User: The target is an aromatic ring hydroxylase from bacteria, and the sequence may be only one domain of it. The binder is a nanobody.
Target sequence: MTTGTITDERVREALRTVKDPELNLNIIDLGLVYDVEVEDGNVHIAMTLTSPGCPAGPLILNDIHKTLRPLEGVKDVDVEIVWEPYWTPEKIDPKVRAMLGF
Starting nanobody: QVQLVESGGSLVQPGGSLRLSCAASGRTDLILAMGWFRQAPGKEREFVAAIRWRGGGTNYADSAKGRFTLSRDNTKNTVYLQMNSLKPDDTAVYYCAALLEIIDGDRSYLEDYWGQGTQVTVSS

Modelled complex:
Amino acid sequence: MTTGTITDERVREALRTVKDPELNLNIIDLGLVYDVEVEDGNVHIAMTLTSPGCPAGPLILNDIHKTLRPLEGVKDVDVEIVWEPYWTPEKIDPKVRAMLGF
Amino acid sequence: QVQLVESGGSLVQPGGSLRLSCAASGRTDLILAMGWFRQAPGKEREFVAAIRWRGGGTNYADSAKGRFTLSRDNTKNTVYLQMNSLKPDDTAVYYCAALLEIIDGDRSYLEDYWGQGTQVTVSS
């Protein structure tokens, strides 16, 4: 049981409950999360979406905040959507990509 | 959380056919996809074919297209790889693979599970 300190590892584990509803896969395994930084309970996430017009974007962002805010040790959550590099299916683990047909 | 058992590997002549089977047991309700990889001596394991458990879509490596057919028996949690027009460079250990979504509390993971492999040898 972790008390008082949140880590980037714990944040990434929690983000595995956040799915892209169009692909029905979690955002970590999809390779959408580029970076997680945690300093004194302040969580910064750099991530992307499958496209700039992705209709699931607001849903994913809300789910991220809903998932992370209740975690012990989290003071603030900042999510930065970035477009460089653009996401491609090659961001997915090669074995997963092959088996799911991306 | 699953156990995969391959069968059907054998020695065959060039141009011959062979059918591989892979039966899954255990938490088969968690399977997202099942398929086949192969590894020839001194080479990296490479994708051959896979089928998605929901929706049934199949995909094949370029080396398998037109010669190999993947099929599934839902009632037995089994996939089959029908290999036709076999060539000596198809010689390899063929591994069954399953991709599962594991849910543990508020976390999920994609994990791959593997069989022990079955040897296919196409004599030159």
């Amino acid at each position: 049981m972790t008390t008082g300190t949140i880590t980037d590892e714990r944040v990434r584990e929690a983000l595995r409950t956040v799915k892209d509803p169009e692909l029905n896969l979690n955002i970590i395994d999809l390779g959408l999360v580029y970076d997680v930084e945690v300093e004194d309970g302040n969580v910064h996430i750099a991530m992307t979406l499958t496209s700039p017009g992705c209709p699931a974007g607001p849903l994913i962002l809300n789910d991220i905040h809903k998932t992370l805010r209740p975690l012990e040790g989290v003071k603030d959550v900042d999510v930065e959507i970035v477009w460089e590099p653009y996401w491609t299916p090659e961001k997915i683990d090669p074995k997963v990509r092959a088996m799911l047909g991306f | 959380q699953v156990q995969l058992v391959e069968s059907g590997g054998s020695l065959v002549q060039p141009g011959g056919s062979l059918r591989l089977s892979c039966a899954a047991s255990g938490r088969t309700d968690l399977i997202l996809a099942m398929g086949w990889f192969r590894q020839a001596p001194g080479k990296e394991r490479e994708f051959v074919a896979a089928i998605r458990w929901r929706g049934g879509g199949t995909n094949y490596a370029d080396s398998a297209k037109g010669r190999f057919t993947l099929s599934r028996d839902n009632t037995k949690n089994t996939v089959y790889l029908q290999m036709n027009s076999l060539k000596p460079d198809d010689t390899a250990v063929y591994y069954c693979a399953a991709l599962l979504e594991i849910i543990d509390g508020d976390r999920s993971y994609l994990e791959d599970y593997w069989g022990q492999g079955t040897q296919v040898t196409v004599s030159s």
Both chains are numbered sequentially from their first residue. Where does the nanobody sit?

Advisor: It covers two neighbouring parts of the target. One is the C-terminal stretch K95 to G101, with V96, A98, M99 and L100 exposed to the binder. The other is a helix carrying E13, R16 and K19, beside a loop with L25 and N26, and D29 lies close by. On the nanobody, A33 in CDR1 and A50 in CDR2 pack on the target's M99. R52 and N59, also in CDR2, reach L100 and A98. CDR3 spans both parts: L99 packs on V96, M99 and L100, R107 pairs with E13, L110 packs on D29 and V96, and D112 pairs with K95. No one has made or tested any of these binders; the structures and the effects on binding are all computed.

User: Start in CDR2. What does A50Y do?

Advisor: The substitution is predicted to bind worse, so the starting design remains the template. A50 is a small side chain packed on the target's M99. With Y50 the model settles on no reliable arrangement, so there are no new contacts to read. A likely reason is size: a large aromatic ring replaces a single methyl group where the surfaces already meet.

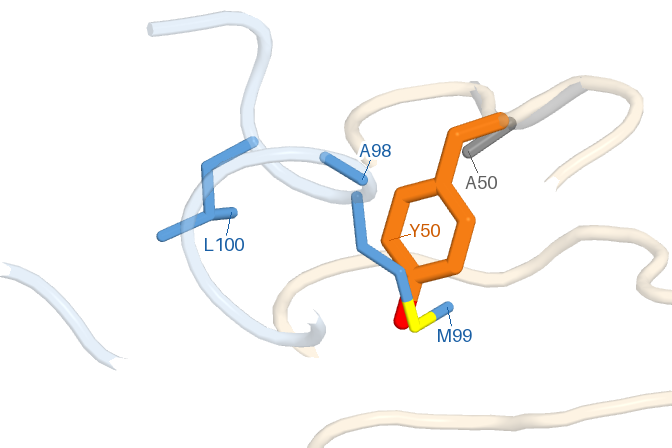
A50Y laid onto the earlier design's pose, with the old side chain gray, the new one orange and the target's A98, M99 and L100 blue. Dashes in these pictures mark polar contacts in a single prediction; the text goes by what most predictions agree on, which may be fewer bonds.

User: Next is L110Y, in CDR3.

Advisor: The predicted effect is strongly negative, and the template keeps L110. That leucine packs on the target's D29 and V96, and its backbone hydrogen-bonds to D29. The tyrosine variant has no trustworthy pose, so the fate of those contacts is unknown. Perhaps a bulkier ring with a polar hydroxyl suits this spot less than a compact, greasy side chain.

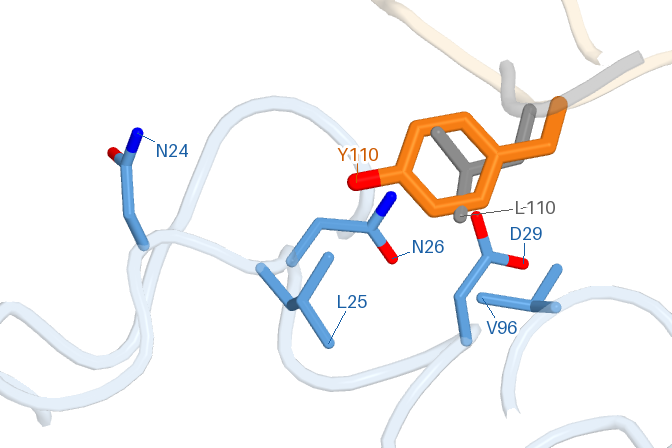
L110Y beside the target's N24, L25, N26, D29 and V96.

User: And S108E, two residues earlier in the same loop?

Advisor: It comes out behind in the prediction, so S108 stays. The serine makes only marginal contact with the target's R16 and N26. E108 gains a salt bridge with the target's K19, as its negative charge allows, but the binder's D112 loses its own with K95. The new charge pair probably doesn't make up for the one lost.

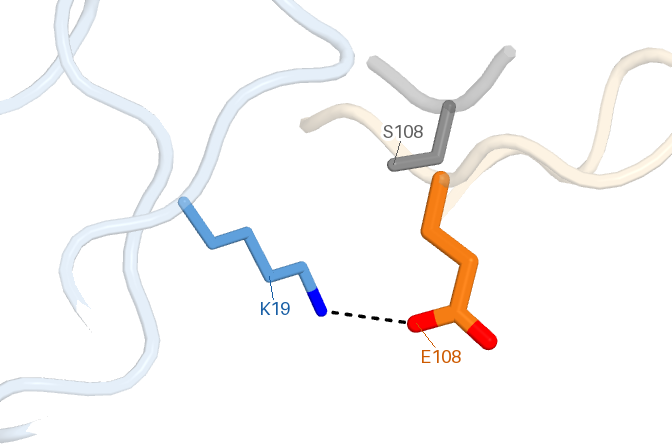
S108E with the target's K19, the old binder laid onto the new pose.

User: What about G35R in CDR1?

Advisor: This trial is predicted to be strongly deleterious, and the template is unchanged. G35 lies at the edge of the contact with the target's M99 and has no side chain. R35 yields no dependable pose. The plausible problem is a long, charged side chain where there was none.

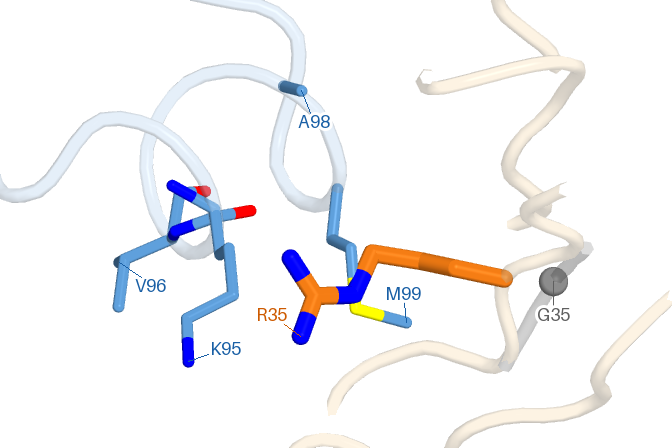
G35R laid onto the earlier design's pose, near the target's K95, V96, A98 and M99.

User: Back to position 108, with a milder change: S108T.

Advisor: S108T is predicted to be harmful, so serine is kept. T108 packs on the target's K19, a contact S108 lacks, yet the ranking falls. Threonine keeps the hydroxyl and adds just one methyl group. The listed contacts don't explain the loss.

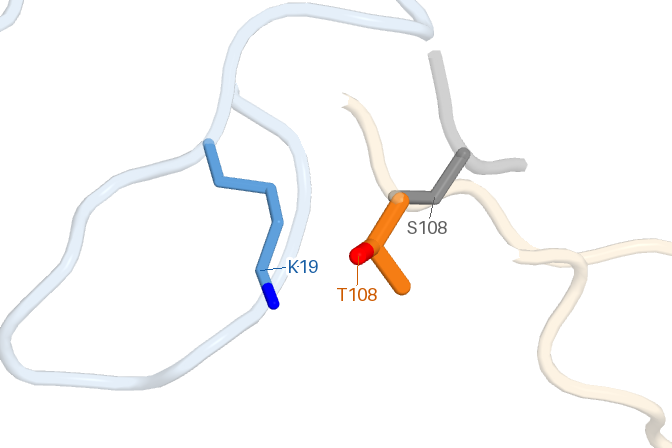
S108T with the target's K19, the old binder laid onto the new pose.

User: Does a big aromatic do any better there, as in S108W?

Advisor: No, it is predicted to bind far worse, and the template still carries S108. The model gives no pose for W108 that can be relied on. The surroundings, including the target's R16, K19, N24 and N26, are largely polar, so a bulky and mostly nonpolar ring may be a poor match.

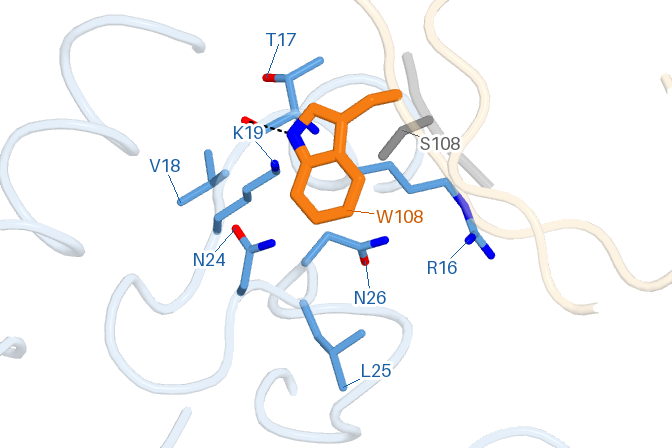
S108W near the target's R16, T17, V18, K19, N24, L25 and N26.

User: Now A33S, in CDR1.

Advisor: A33S is predicted to be beneficial, and S33 is carried forward into a new template. A33 only packs on the target's M99. S33 keeps that packing and adds a hydrogen bond from its side chain to the backbone of M99. Elsewhere, the binder's R107 gains a hydrogen bond to the target's T67. The likely gain is a polar group added at almost no cost in size.

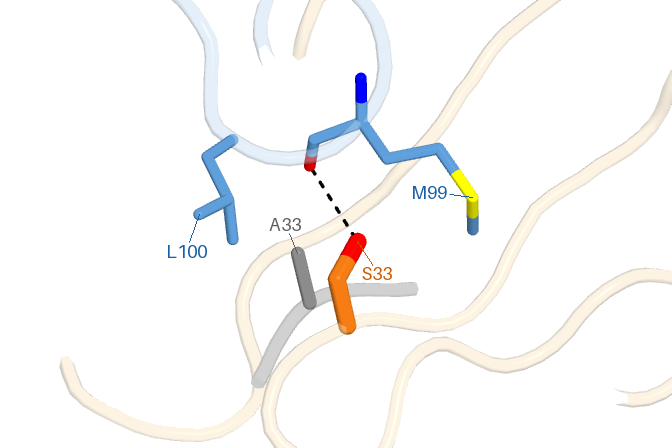
A33S beside the target's M99 and L100.

User: With S33 in place, what follows from R52M in CDR2?

Advisor: It is predicted to bind worse than the new template, so R52 stays. Both side chains pack on the target's L100, so the contacts don't show why. Methionine does give up arginine's positive charge and its capacity for hydrogen bonds, which may matter here.

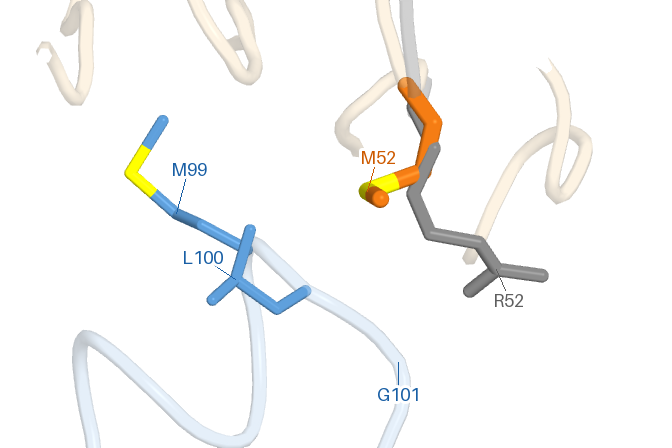
R52M with the target's M99, L100 and G101.

User: And D104E, in CDR3?

Advisor: The predicted effect is neutral, and the template keeps D104. Neither the aspartate nor the glutamate holds a steady contact with the target. The charge is also the same, with the side chain only slightly longer, so little change is to be expected.

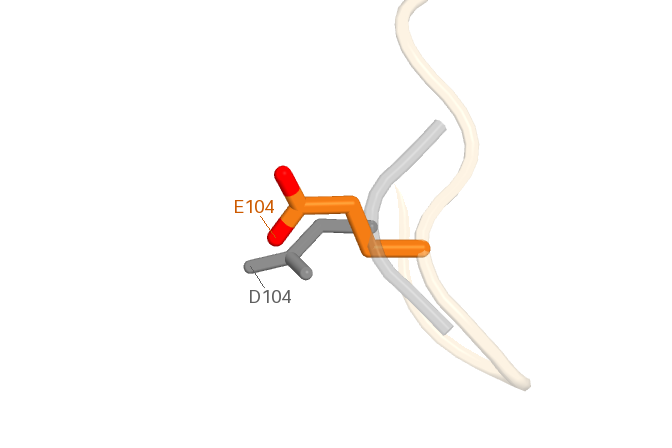
D104E, with no target residue close enough to be drawn.

User: Position 50 again, this time A50R.

Advisor: The prediction puts it far behind the template, which retains A50. The alanine still packs on the target's M99, while R50 gives no pose worth reading for contacts. As with tyrosine, a much larger side chain probably crowds this place, and arginine also brings a charge next to a nonpolar methionine.

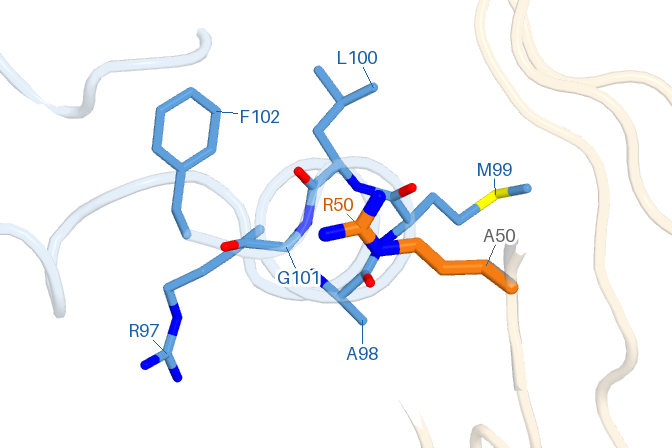
A50R laid onto the earlier design's pose, with the target's R97, A98, M99, L100, G101 and F102.

User: What does S108P do?

Advisor: It is predicted to be very harmful, and S108 remains. In the current template, S108 hydrogen-bonds to the target's K19. Proline has no hydroxyl to make that bond, and its ring stiffens the loop, either of which could hurt. The model finds no reliable pose for P108, so it can't say which matters more.

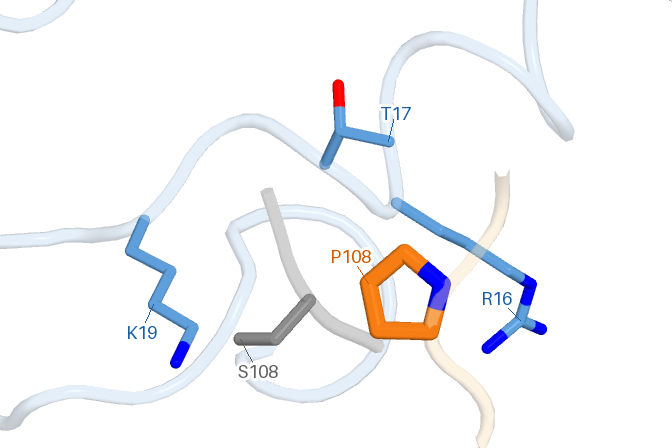
S108P near the target's R16, T17 and K19.

User: L110 has been tried as tyrosine. How does L110F fare, without the hydroxyl?

Advisor: It too is predicted to bind far worse, so leucine stays. In this template L110 packs on the target's L25 and V96, and its backbone hydrogen-bonds to R16. F110 keeps the packing but loses the backbone bond. Since both aromatics fail in the prediction, ring size is a more likely culprit than tyrosine's hydroxyl.

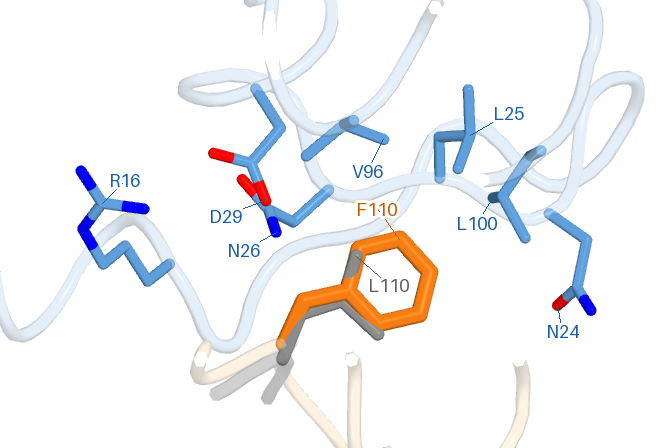
L110F with the target's R16, N24, L25, N26, D29, V96 and L100.

User: And G35K, the other long basic residue at position 35?

Advisor: G35K is predicted to be highly deleterious, and the template holds on to G35. The glycine just grazes the target's M99, and K35 has no confident placement. The result matches G35R: a long, positively charged side chain seems out of place here, perhaps partly because the target's own K95 is nearby.

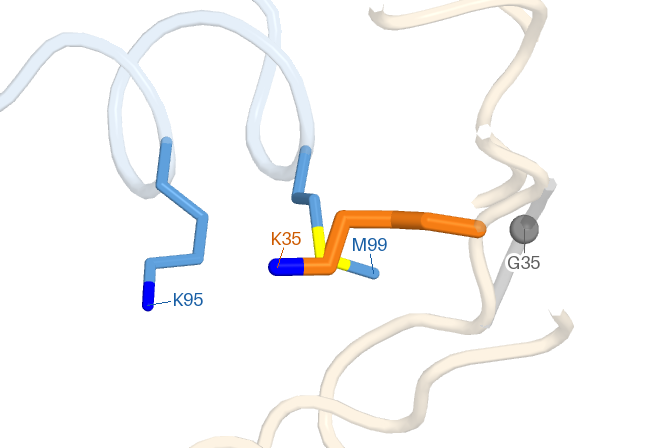
G35K laid onto the earlier design's pose, with the target's K95 and M99.

User: Then L99F, also in CDR3.

Advisor: It is predicted to make about no difference, so L99 is kept. L99 packs on the target's M99 and L100, and F99 reaches K95 and V96 as well. The binder's F37 also gains packing on K95. Against that, the binder's S33 and A97 lose their packing on M99, and N59 loses its packing on G101. The larger ring's extra reach is probably offset by these losses.

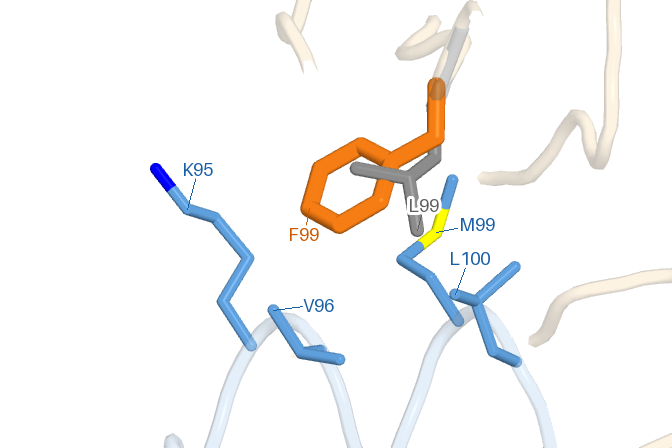
L99F beside the target's K95, V96, M99 and L100.

User: A50Y was first tried before S33 came in. Does it change on this template?

Advisor: It still comes out behind in the prediction, now by a large margin, and A50 stays. A50 packs on the target's M99 as before, and Y50 again lacks a usable pose. S33 doesn't make room for the ring, it seems, and bulk remains the simplest explanation.

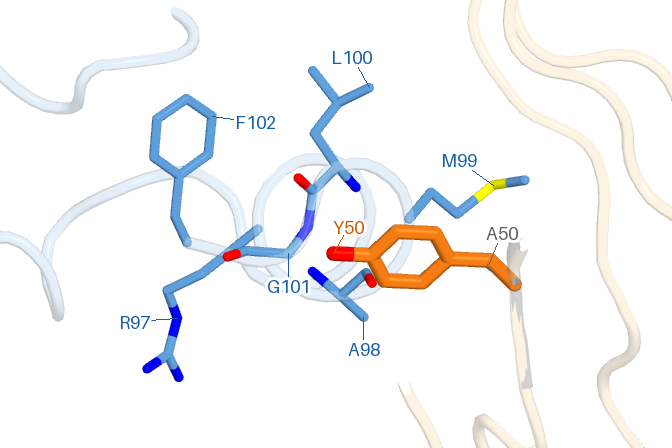
A50Y laid onto the earlier design's pose, with the target's R97, A98, M99, L100, G101 and F102.

User: And S108Q?

Advisor: S108Q is predicted to bind far better, and Q108 joins S33 in the template. The serine's one hydrogen bond, to the target's K19, gives way to a wider set. The Q108 side chain hydrogen-bonds to N26 and to the backbone of N24 and N26, its backbone bonds to R16 and N26, and it packs on L25 and N26. The binder's L99 regains V96, and R107 packs on E13 and R16, though R107 loses its bond to T67 and L110 its backbone bond to R16. Glutamine is long, polar and uncharged, which probably suits this polar loop.

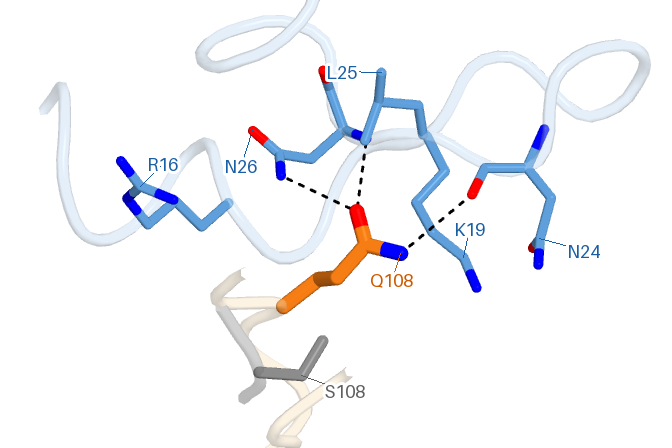
S108Q with the target's R16, K19, N24, L25 and N26, the old binder laid onto the new pose.

User: Which design stands best at the end?

Advisor: The one with both A33S and S108Q, which is predicted to bind far better than the starting nanobody.
Final nanobody: QVQLVESGGSLVQPGGSLRLSCAASGRTDLILSMGWFRQAPGKEREFVAAIRWRGGGTNYADSAKGRFTLSRDNTKNTVYLQMNSLKPDDTAVYYCAALLEIIDGDRQYLEDYWGQGTQVTVSS

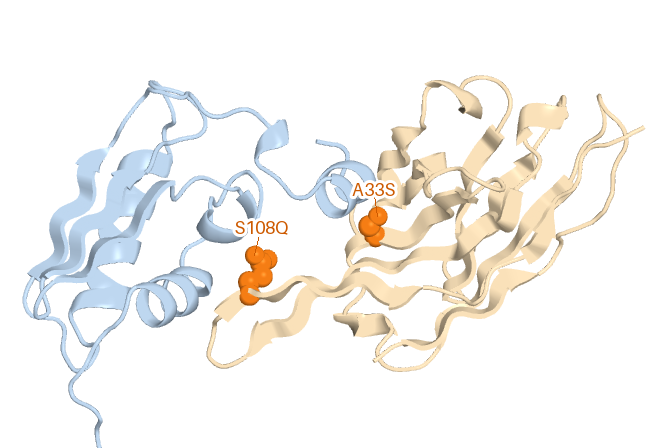
The whole final complex, target pale blue and binder pale orange, with the side chains that differ from the start as orange spheres.

User: So what does this target want from a binder?

Advisor: The predictions favor small residues against the target's M99. Position 50 should stay alanine, since tyrosine and arginine both fare badly, and position 33 gains from serine, which is small but can hydrogen-bond. Position 35 should stay glycine rather than take a long basic side chain.

Around V96 and L25, they favor compact nonpolar packing. L110 is best left as leucine, as both aromatics are predicted to be far worse, while position 99 accepts leucine or phenylalanine about equally. R52 is preferred to methionine, for reasons the contacts leave open.

Position 108, facing the loop from N24 to N26, favors a long, neutral, polar side chain. Glutamine does far better than serine, whereas threonine, glutamate, tryptophan and proline all do worse. Glutamate is close to glutamine in size, which suggests that charge matters, though the two were tried on different templates. D112, paired with K95 in the final design, looks worth keeping, but it was never varied. Position 104 touches nothing, so a change like D104E offers little.